Reading a nanobody interface with a Rhizobium protein

The starting design is a 120-residue nanobody that sets all three of its binding loops, CDR1, CDR2 and CDR3, against a DUF6894 domain-containing protein from Rhizobium sp. BG4.

The target sequence, possibly one domain of that protein: MRYFFNVKSEAFDEIDKEGSDFPDVAAAHQEAVRSAREMVAELVLNDDRIDGMRYEIADEANEVVATVWFRDVLKLD

The starting nanobody: QVQLQESGGGLVQAGGSLRLSCAASGSNWLIILMGWYRQAPGKEREFVAGISLNGNTNYADSVKGRFTISRDNDTVYLQMNSLKPEDTAVYYCAARAHRLVGPSGAYEYWGQGTQVTVSS

Computed backbone of the complex, before any changes:
């Protein structure tokens, strides 16, 4: 199934126009978590804020089927 | 897949101003950092100014107070005031970007450069 990995925040949206194929939402979610961790690492190195940033994973009907908050990919506790 | 298009270079007298623009195009990327580098003949490419995703700015000491970087989505601007002959160089736009879910890692993209010439 094709999923679209949009990055949303208060200040901007970055829309995934191509999408990527995964067996199910769980597989798409795992890959979004992995991708968000890489982005968070770069944001931290640039002294940027990550609050409010998230992946919104959409299906081909453009319905959001999962959300990955960038702040939630960190192990803080 | 990220293409950077520079504009705004040219010839200007010392004390004058120029505004450079760089538009990033392409799909499926998040630009973490954009900025400007310059290279004068016979010299190494040097950092001029950078702006992060959330607007944190950084400048080379040689341009502080004269140059201002700003960003509007995926377009970055460099306002260059009080230009000096030593500012003469080819100015390159650069971007560091992540692909929205895809191959891991960040990539660096460069424009073709725009000439800025400051006459005495």
């Amino acid at each position: 199934m094709r999923y679209f990995f949009n990055v949303k925040s208060e200040a901007f949206d970055e829309i995934d126009k191509e999408g990527s194929d995964f067996p199910d939402v769980a597989a798409a979610h795992q890959e979004a978590v992995r991708s968000a961790r890489e982005m968070v690492a770069e944001l931290v190195l640039n002294d940027d804020r990550i609050d409010g940033m998230r992946y919104e994973i959409a299906d081909e009907a453009n319905e959001v089927v999962a959300t990955v908050w960038f702040r939630d990919v960190l192990k803080l506790d | 897949q990220v293409q950077l298009q520079e504009s705004g270079g040219g010839l200007v007298q010392a004390g004058g101003s120029l505004r450079l623009s760089c538009a990033a195009s392409g799909s499926n990327w998040l630009i973490i950092l954009m900025g400007w580098y310059r290279q004068a003949p016979g010299k190494e490419r040097e950092f001029v100014a950078g702006i992060s995703l959330n607007g944190n700015t950084n400048y080379a000491d040689s341009v502080k107070g004269r140059f201002t970087i700003s960003r509007d989505n995926d377009t970055v601007y460099l306002q260059m005031n009080s230009l000096k002959p030593e500012d003469t160089a080819v100015y390159y736009c650069a971007a560091r970007a992540h692909r929205l879910v895809g191959p891991s890692g960040a990539y660096e993209y460069w424009g073709q450069g725009t000439q800025v010439t400051v006459s005495s």

Residues are numbered sequentially along each chain, not by an antibody scheme. Every structure and outcome here is a computer prediction, with no laboratory measurement behind it.

The site mixes acidic and hydrophobic side chains. CDR1 lies against the target's Asp16 and Glu18 and reaches its Phe12, Met39 and Leu43. CDR2 hydrogen-bonds to the target loop around Asp48. CDR3 runs from the target helix bearing Glu38 and Glu42 to the strands bearing Phe5, Val7 and Tyr55. Each variant is compared with the current lead, initially this design.

What happens when N28S shortens a polar side chain in CDR1? The mutation is predicted to be harmless, and the current lead stays. Asn28 hydrogen-bonds to the target's Asp16, Glu18 and Lys17 backbone. Serine keeps the Asp16 bond and still touches Glu18, which suggests a small hydrogen-bond donor is enough.

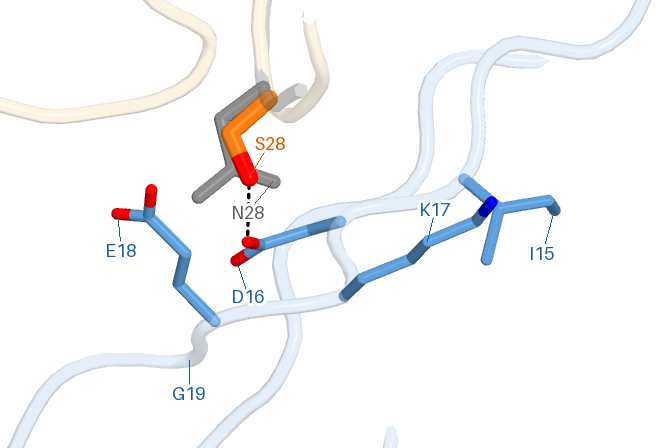
N28S near target Asp16, Lys17 and Glu18, with the old side chain gray, the new one orange and target residues blue. Each close-up shows one of several predicted models, with close polar atoms joined by dashes; the text counts only contacts that most of the models share.

How does S52Y, an aromatic ring in CDR2, fare? Computed binding goes down. Ser52 hydrogen-bonds to the target's Asp48, whereas tyrosine only rests against Asp48 and Asn46. The binder's Leu53 and Asn56 also lose hydrogen bonds to that loop, so the ring may push CDR2 out of place.

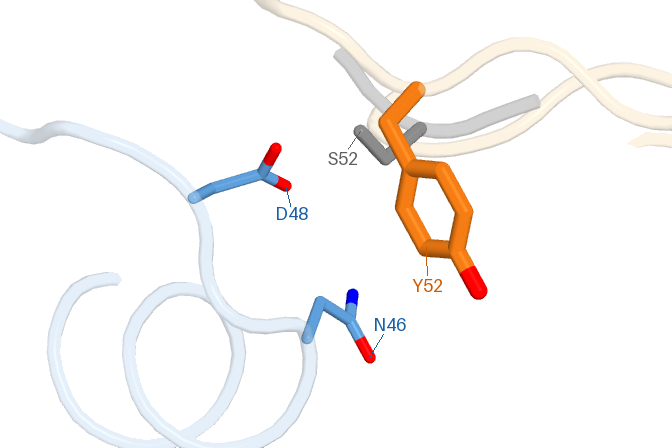
S52Y beside target Asn46 and Asp48.

And a ring in CDR1, with L30Y? This variant underperforms in silico. Leu30 sits against the target's Phe12 and Met39. Tyrosine keeps Met39 and reaches Val7, Glu14 and Met53 but gives up Phe12. Its wider reach probably comes with a poorer fit in this largely hydrophobic spot.

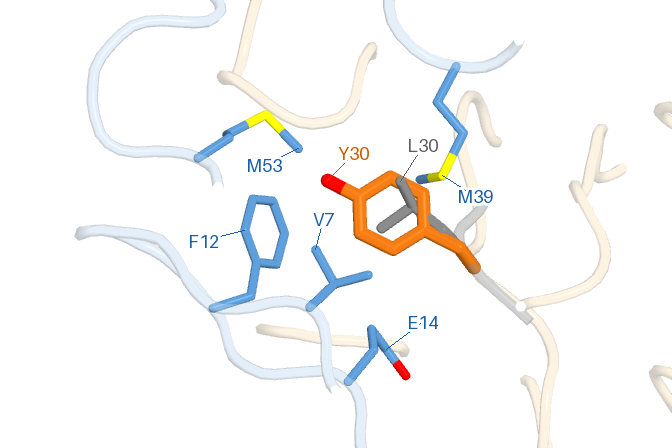
L30Y among target Val7, Phe12, Glu14, Met39 and Met53.

Does A106V, a little more bulk in CDR3, matter? Predicted affinity is about the same, and the mutation is not kept. Ala106 only grazes the target's Glu42, while valine packs against it. A nonpolar touch on a charged side chain seems to be worth little.

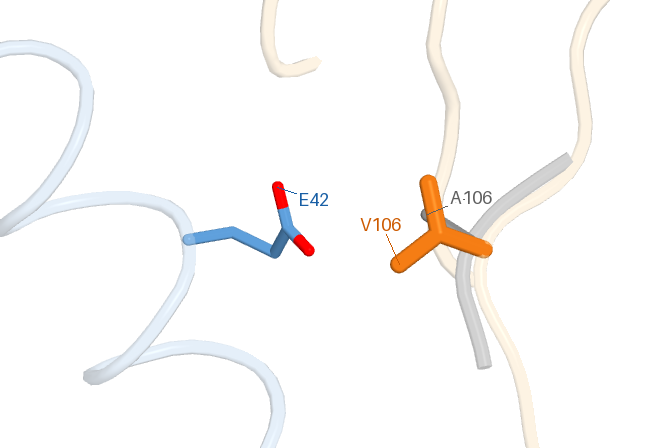
A106V next to target Glu42.

What does an acid in CDR3, L100E, do? Computed binding drops sharply. Leu100 nestles against the target's Val7, Glu14 and Asp16, but with glutamate no reliable binding pose emerges. A negative charge between those acids is a plausible cause.

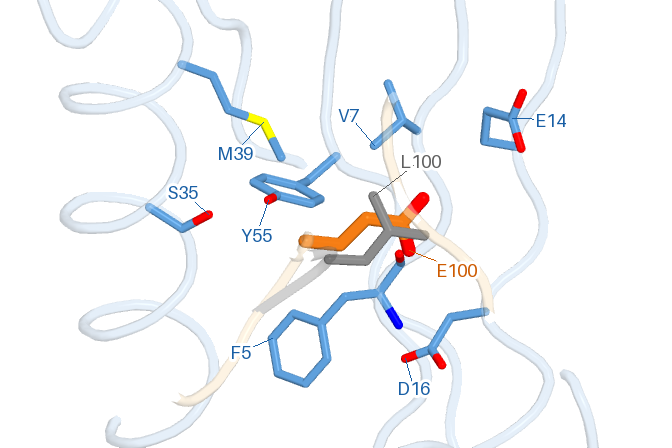
L100E with target Val7, Glu14, Asp16 and Tyr55.

What about proline there, L100P? It is predicted to be harmful, though less so. Proline touches the target's Asp16 and its backbone hydrogen-bonds to Tyr55, but leucine's contacts with Val7 and Glu14 disappear. The compact ring probably cannot fill the same space.

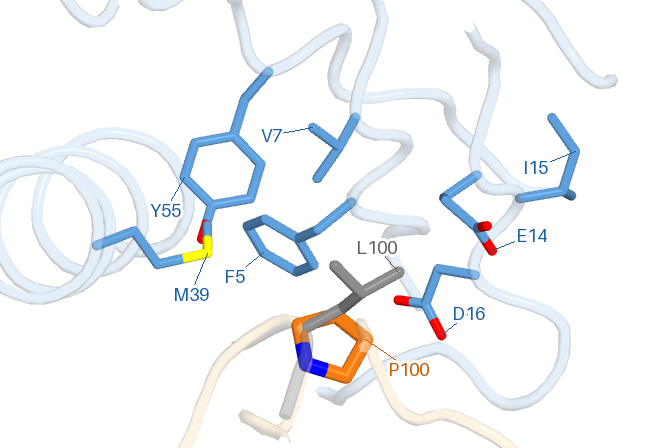
L100P with target Val7, Glu14, Asp16 and Tyr55.

How does an acid in CDR2, N54D, turn out? Predicted affinity is higher, and this variant becomes the current lead. Like Asn54, aspartate touches the target's Asp48 and hydrogen-bonds to the Arg49 backbone. It adds packing on Arg49 and a bond from its own backbone to Asp48. Closer seating on this loop may outweigh the like charge of Asp48.

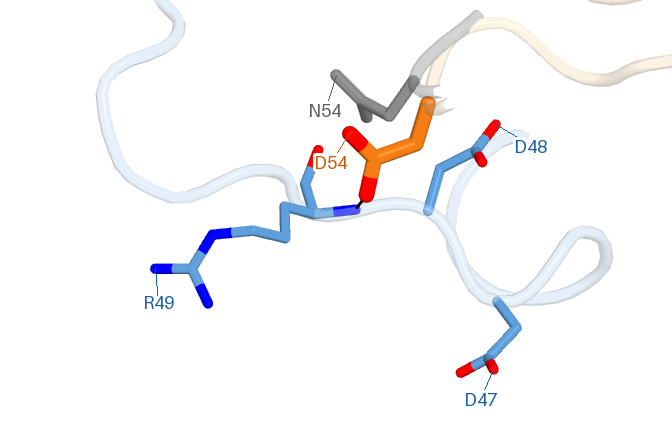
N54D beside target Asp47, Asp48 and Arg49.

What follows when H98G removes a CDR3 side chain? The variant underperforms badly in silico. His98 lies across the target's Glu38, Met39 and Glu42, while glycine hardly reaches Met39. Losing that cover on the helix, and perhaps loosening the loop, likely accounts for the drop.

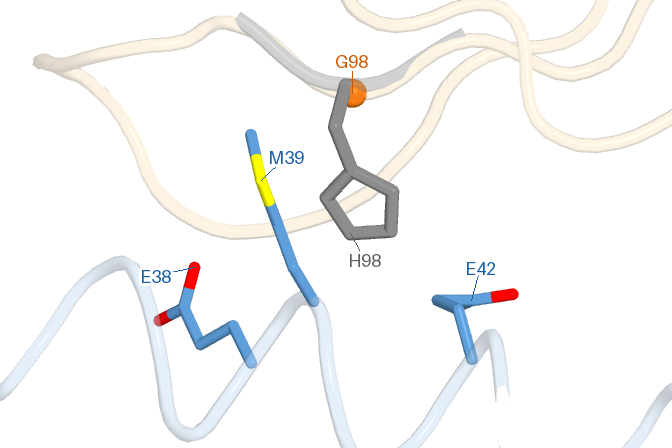
H98G facing target Glu38, Met39 and Glu42.

How does position 28 respond to a larger residue, N28Y? Computed binding goes down. Asparagine's hydrogen bonds to the target's Asp16 and Lys17 backbone vanish, and tyrosine merely skims Ile15 through Glu18. Since serine is tolerated, this spot appears to suit a short polar side chain.

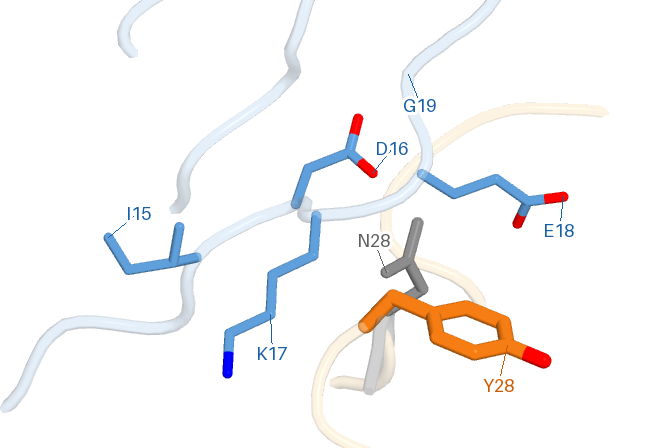
N28Y along the target loop from Ile15 to Gly19.

What if L100F swaps one hydrophobic side chain for another? Predicted affinity is much lower. Phenylalanine keeps leucine's contacts with the target's Val7, Glu14 and Asp16, and even adds a backbone hydrogen bond to Ser35. The contacts do not explain the loss, although the ring's shape may fit poorly.

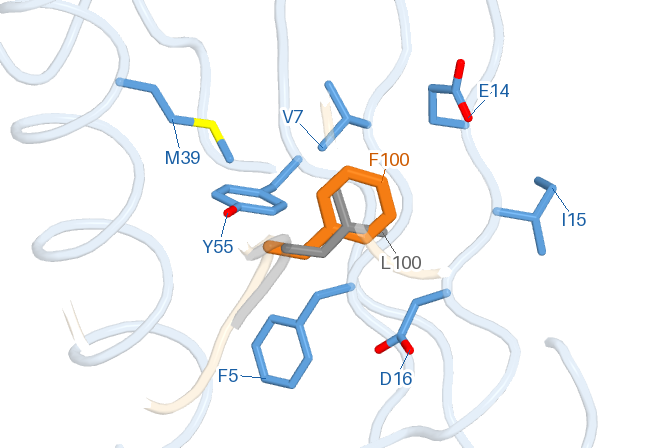
L100F with target Val7, Glu14, Asp16 and Tyr55.

And phenylalanine at position 98, H98F? The variant outperforms the current lead in silico and replaces it, with N54D retained. Phe98 covers the target's Glu38, Met39 and Glu42 just as histidine does, and the binder's Leu53 regains contact with target Met53. A less polar ring may better suit the methionine and the glutamates' carbon chains.

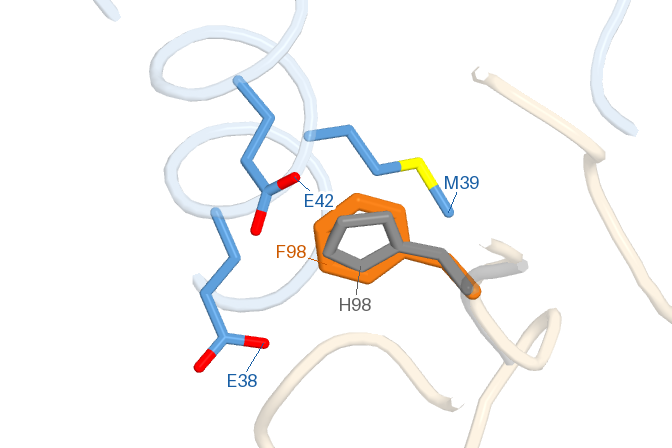
H98F against target Glu38, Met39 and Glu42.

Does W29Y, an aromatic exchange in CDR1, make a difference? It is predicted to be harmless but is not carried forward. Tryptophan and tyrosine both just brush the target's Glu14, so the position probably contributes little directly.

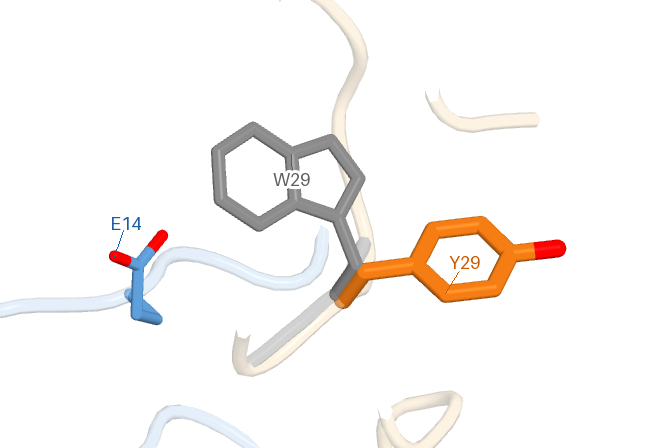
W29Y near target Glu14.

What comes of removing a positive charge from CDR3 with R99Y? Computed binding holds steady, leaving the current lead in place. Arg99 forms a salt bridge with the target's Glu18 in the starting design but by now only grazes it. Tyrosine hydrogen-bonds to Glu18, with no evident benefit.

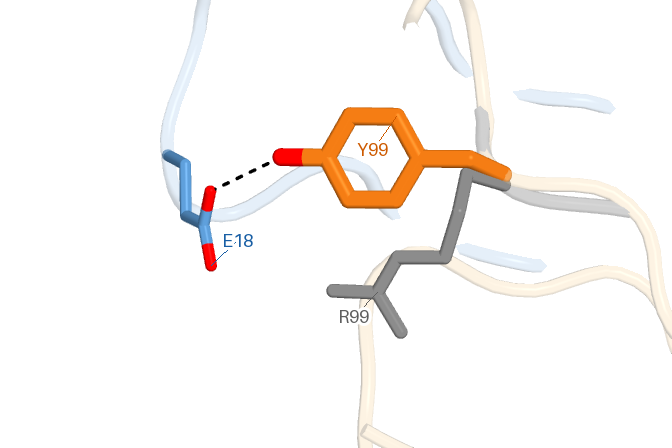
R99Y near target Glu18.

How does a small residue at position 100, L100A, behave? It is predicted to be very harmful. Alanine's backbone hydrogen-bonds to the target's Ser35 and Tyr55, but the packing on Val7, Glu14 and Asp16 is gone. With glutamate, proline and phenylalanine also falling short, the site seems to favor leucine's particular size and shape.

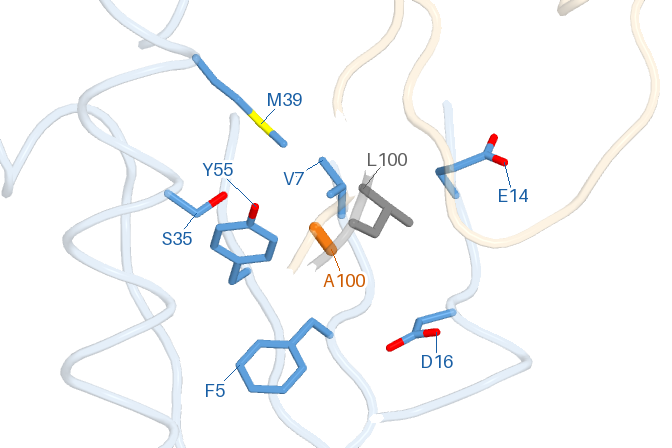
L100A with target Val7, Glu14, Asp16, Ser35 and Tyr55.

What does I32Y in CDR1 bring? Computed binding goes down steeply. Ile32 packs against the target's Glu42 and Leu43. Tyrosine hydrogen-bonds to Glu42 but leaves Leu43, as does the binder's Leu53, and the binder's Arg96 loses its salt bridge to Glu42. The new bond apparently cannot repay that disruption.

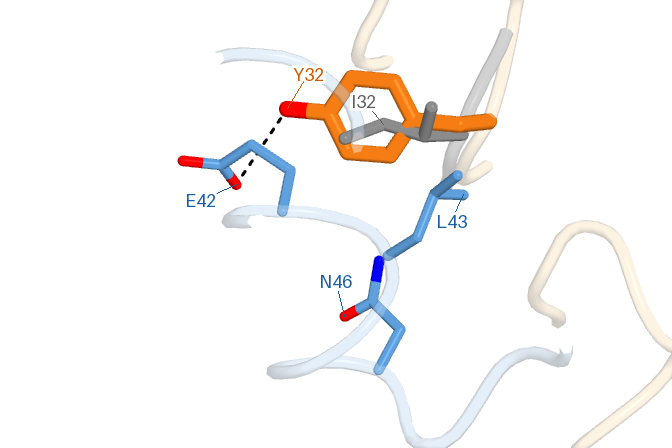
I32Y beside target Glu42, Leu43 and Asn46.

Does lengthening a CDR3 side chain with V101L change things? Predicted affinity is essentially unchanged, so valine stays. In the current lead Val101 rests on the target's Phe5, and leucine extends to Phe22, Glu31 and Ala32 as well. There seems to be room here, but little reward for filling it this way.

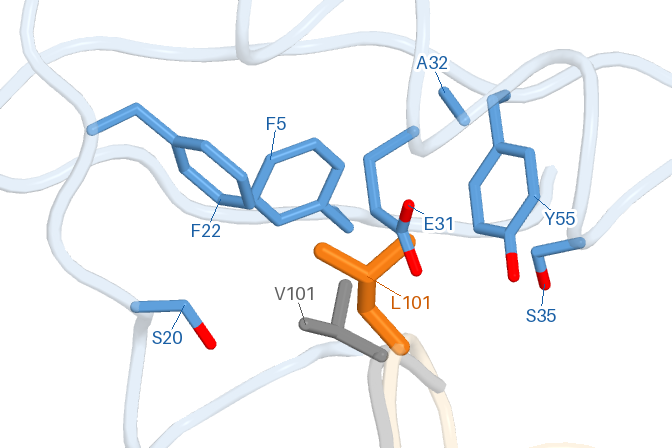
V101L among target Phe5, Phe22, Glu31 and Ala32.

What happens when R96I makes a basic CDR3 residue hydrophobic? The variant underperforms in silico. Arg96 forms a salt bridge with the target's Glu42, whereas isoleucine makes no lasting contact with the target. The long, charged side chain is probably what bridges the gap.

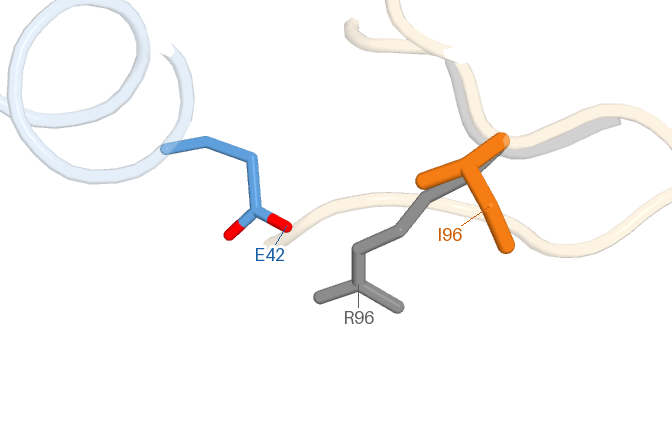
R96I opposite target Glu42.

And adding an arginine to CDR3, G102R? Computed binding goes up, and the mutation joins N54D and H98F in the current lead. Gly102 offers just a backbone hydrogen bond to the target's Arg34. Arginine packs on Phe22 and Glu31 and bonds to Glu31 through its backbone, while the binder's Pro103 takes over the Arg34 bond and touches target Ser35. No new salt bridge appears, so the gain may come from packing and a reseated loop.

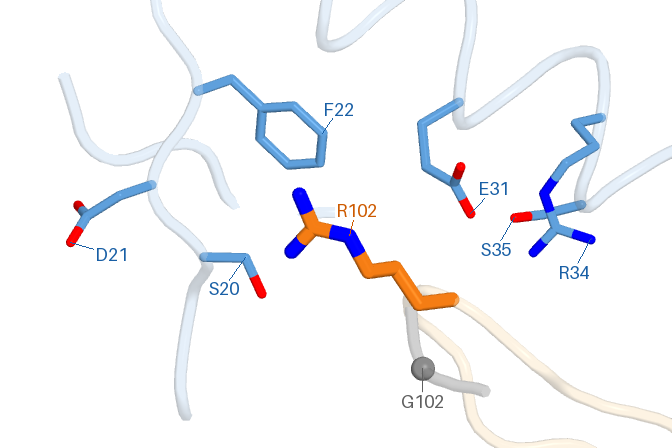
G102R with target Phe22, Glu31, Arg34 and Ser35.

What does G55S do in CDR2? It is predicted to be harmless and is not adopted. Gly55 scarcely touches the target's Asp48 and serine makes no steady contact, suggesting that this position lies at the interface's edge.

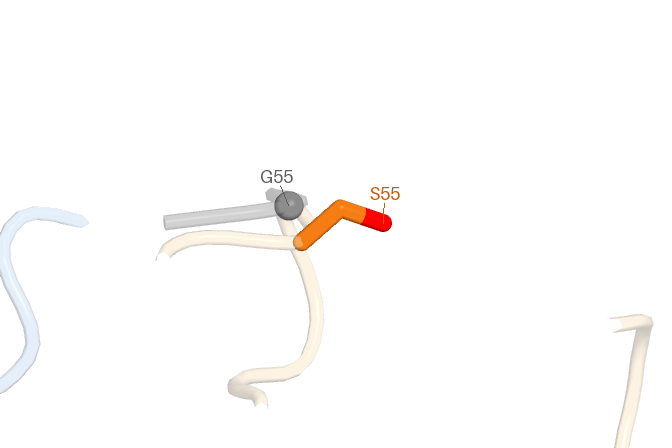
G55S, with no target residue close enough to be drawn.

The best design overall carries N54D, H98F and G102R. Its predicted affinity is much higher than the starting design's, and its interface is modelled with confidence.

Its sequence: QVQLQESGGGLVQAGGSLRLSCAASGSNWLIILMGWYRQAPGKEREFVAGISLDGNTNYADSVKGRFTISRDNDTVYLQMNSLKPEDTAVYYCAARAFRLVRPSGAYEYWGQGTQVTVSS

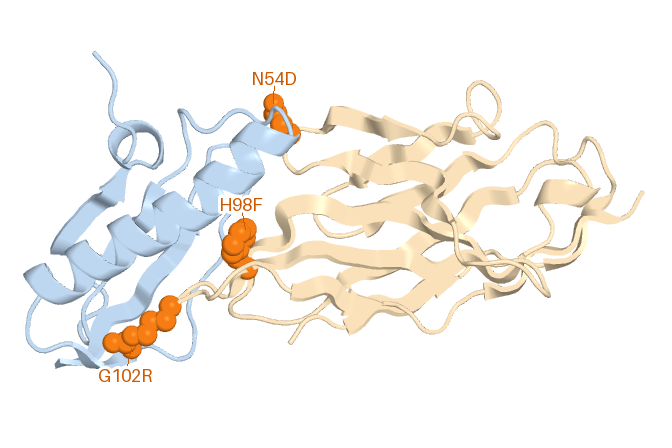
The final complex, with the target pale blue, the binder pale orange and the side chains changed from the start as orange spheres.

The predictions favor a binder whose hydrophobic side chains fit this target closely. That means leucine at position 100 against the target's Val7, Glu14 and Asp16, and a ring at 98, preferably phenylalanine, over its Met39. The binder's Leu30, Ile32 and Leu53 cover the patch formed by target Phe12, Met39 and Leu43.

Around that core, the predictions favor arginine at 96 to pair with the target's Glu42, and arginine at 102 to lie against its Phe22 and Glu31. Short polar residues suit the target's loops: asparagine or serine at 28 for Asp16, and serine at 52 with aspartate at 54 for the stretch around Asp48.

The changes to avoid are tyrosine at binder positions 28, 30, 32 or 52, stripping the ring from 98, and replacing Arg96 or Leu100. Positions 29, 55, 99, 101 and 106 tolerate the mutations tried, but extra contacts there bring no predicted gain in binding.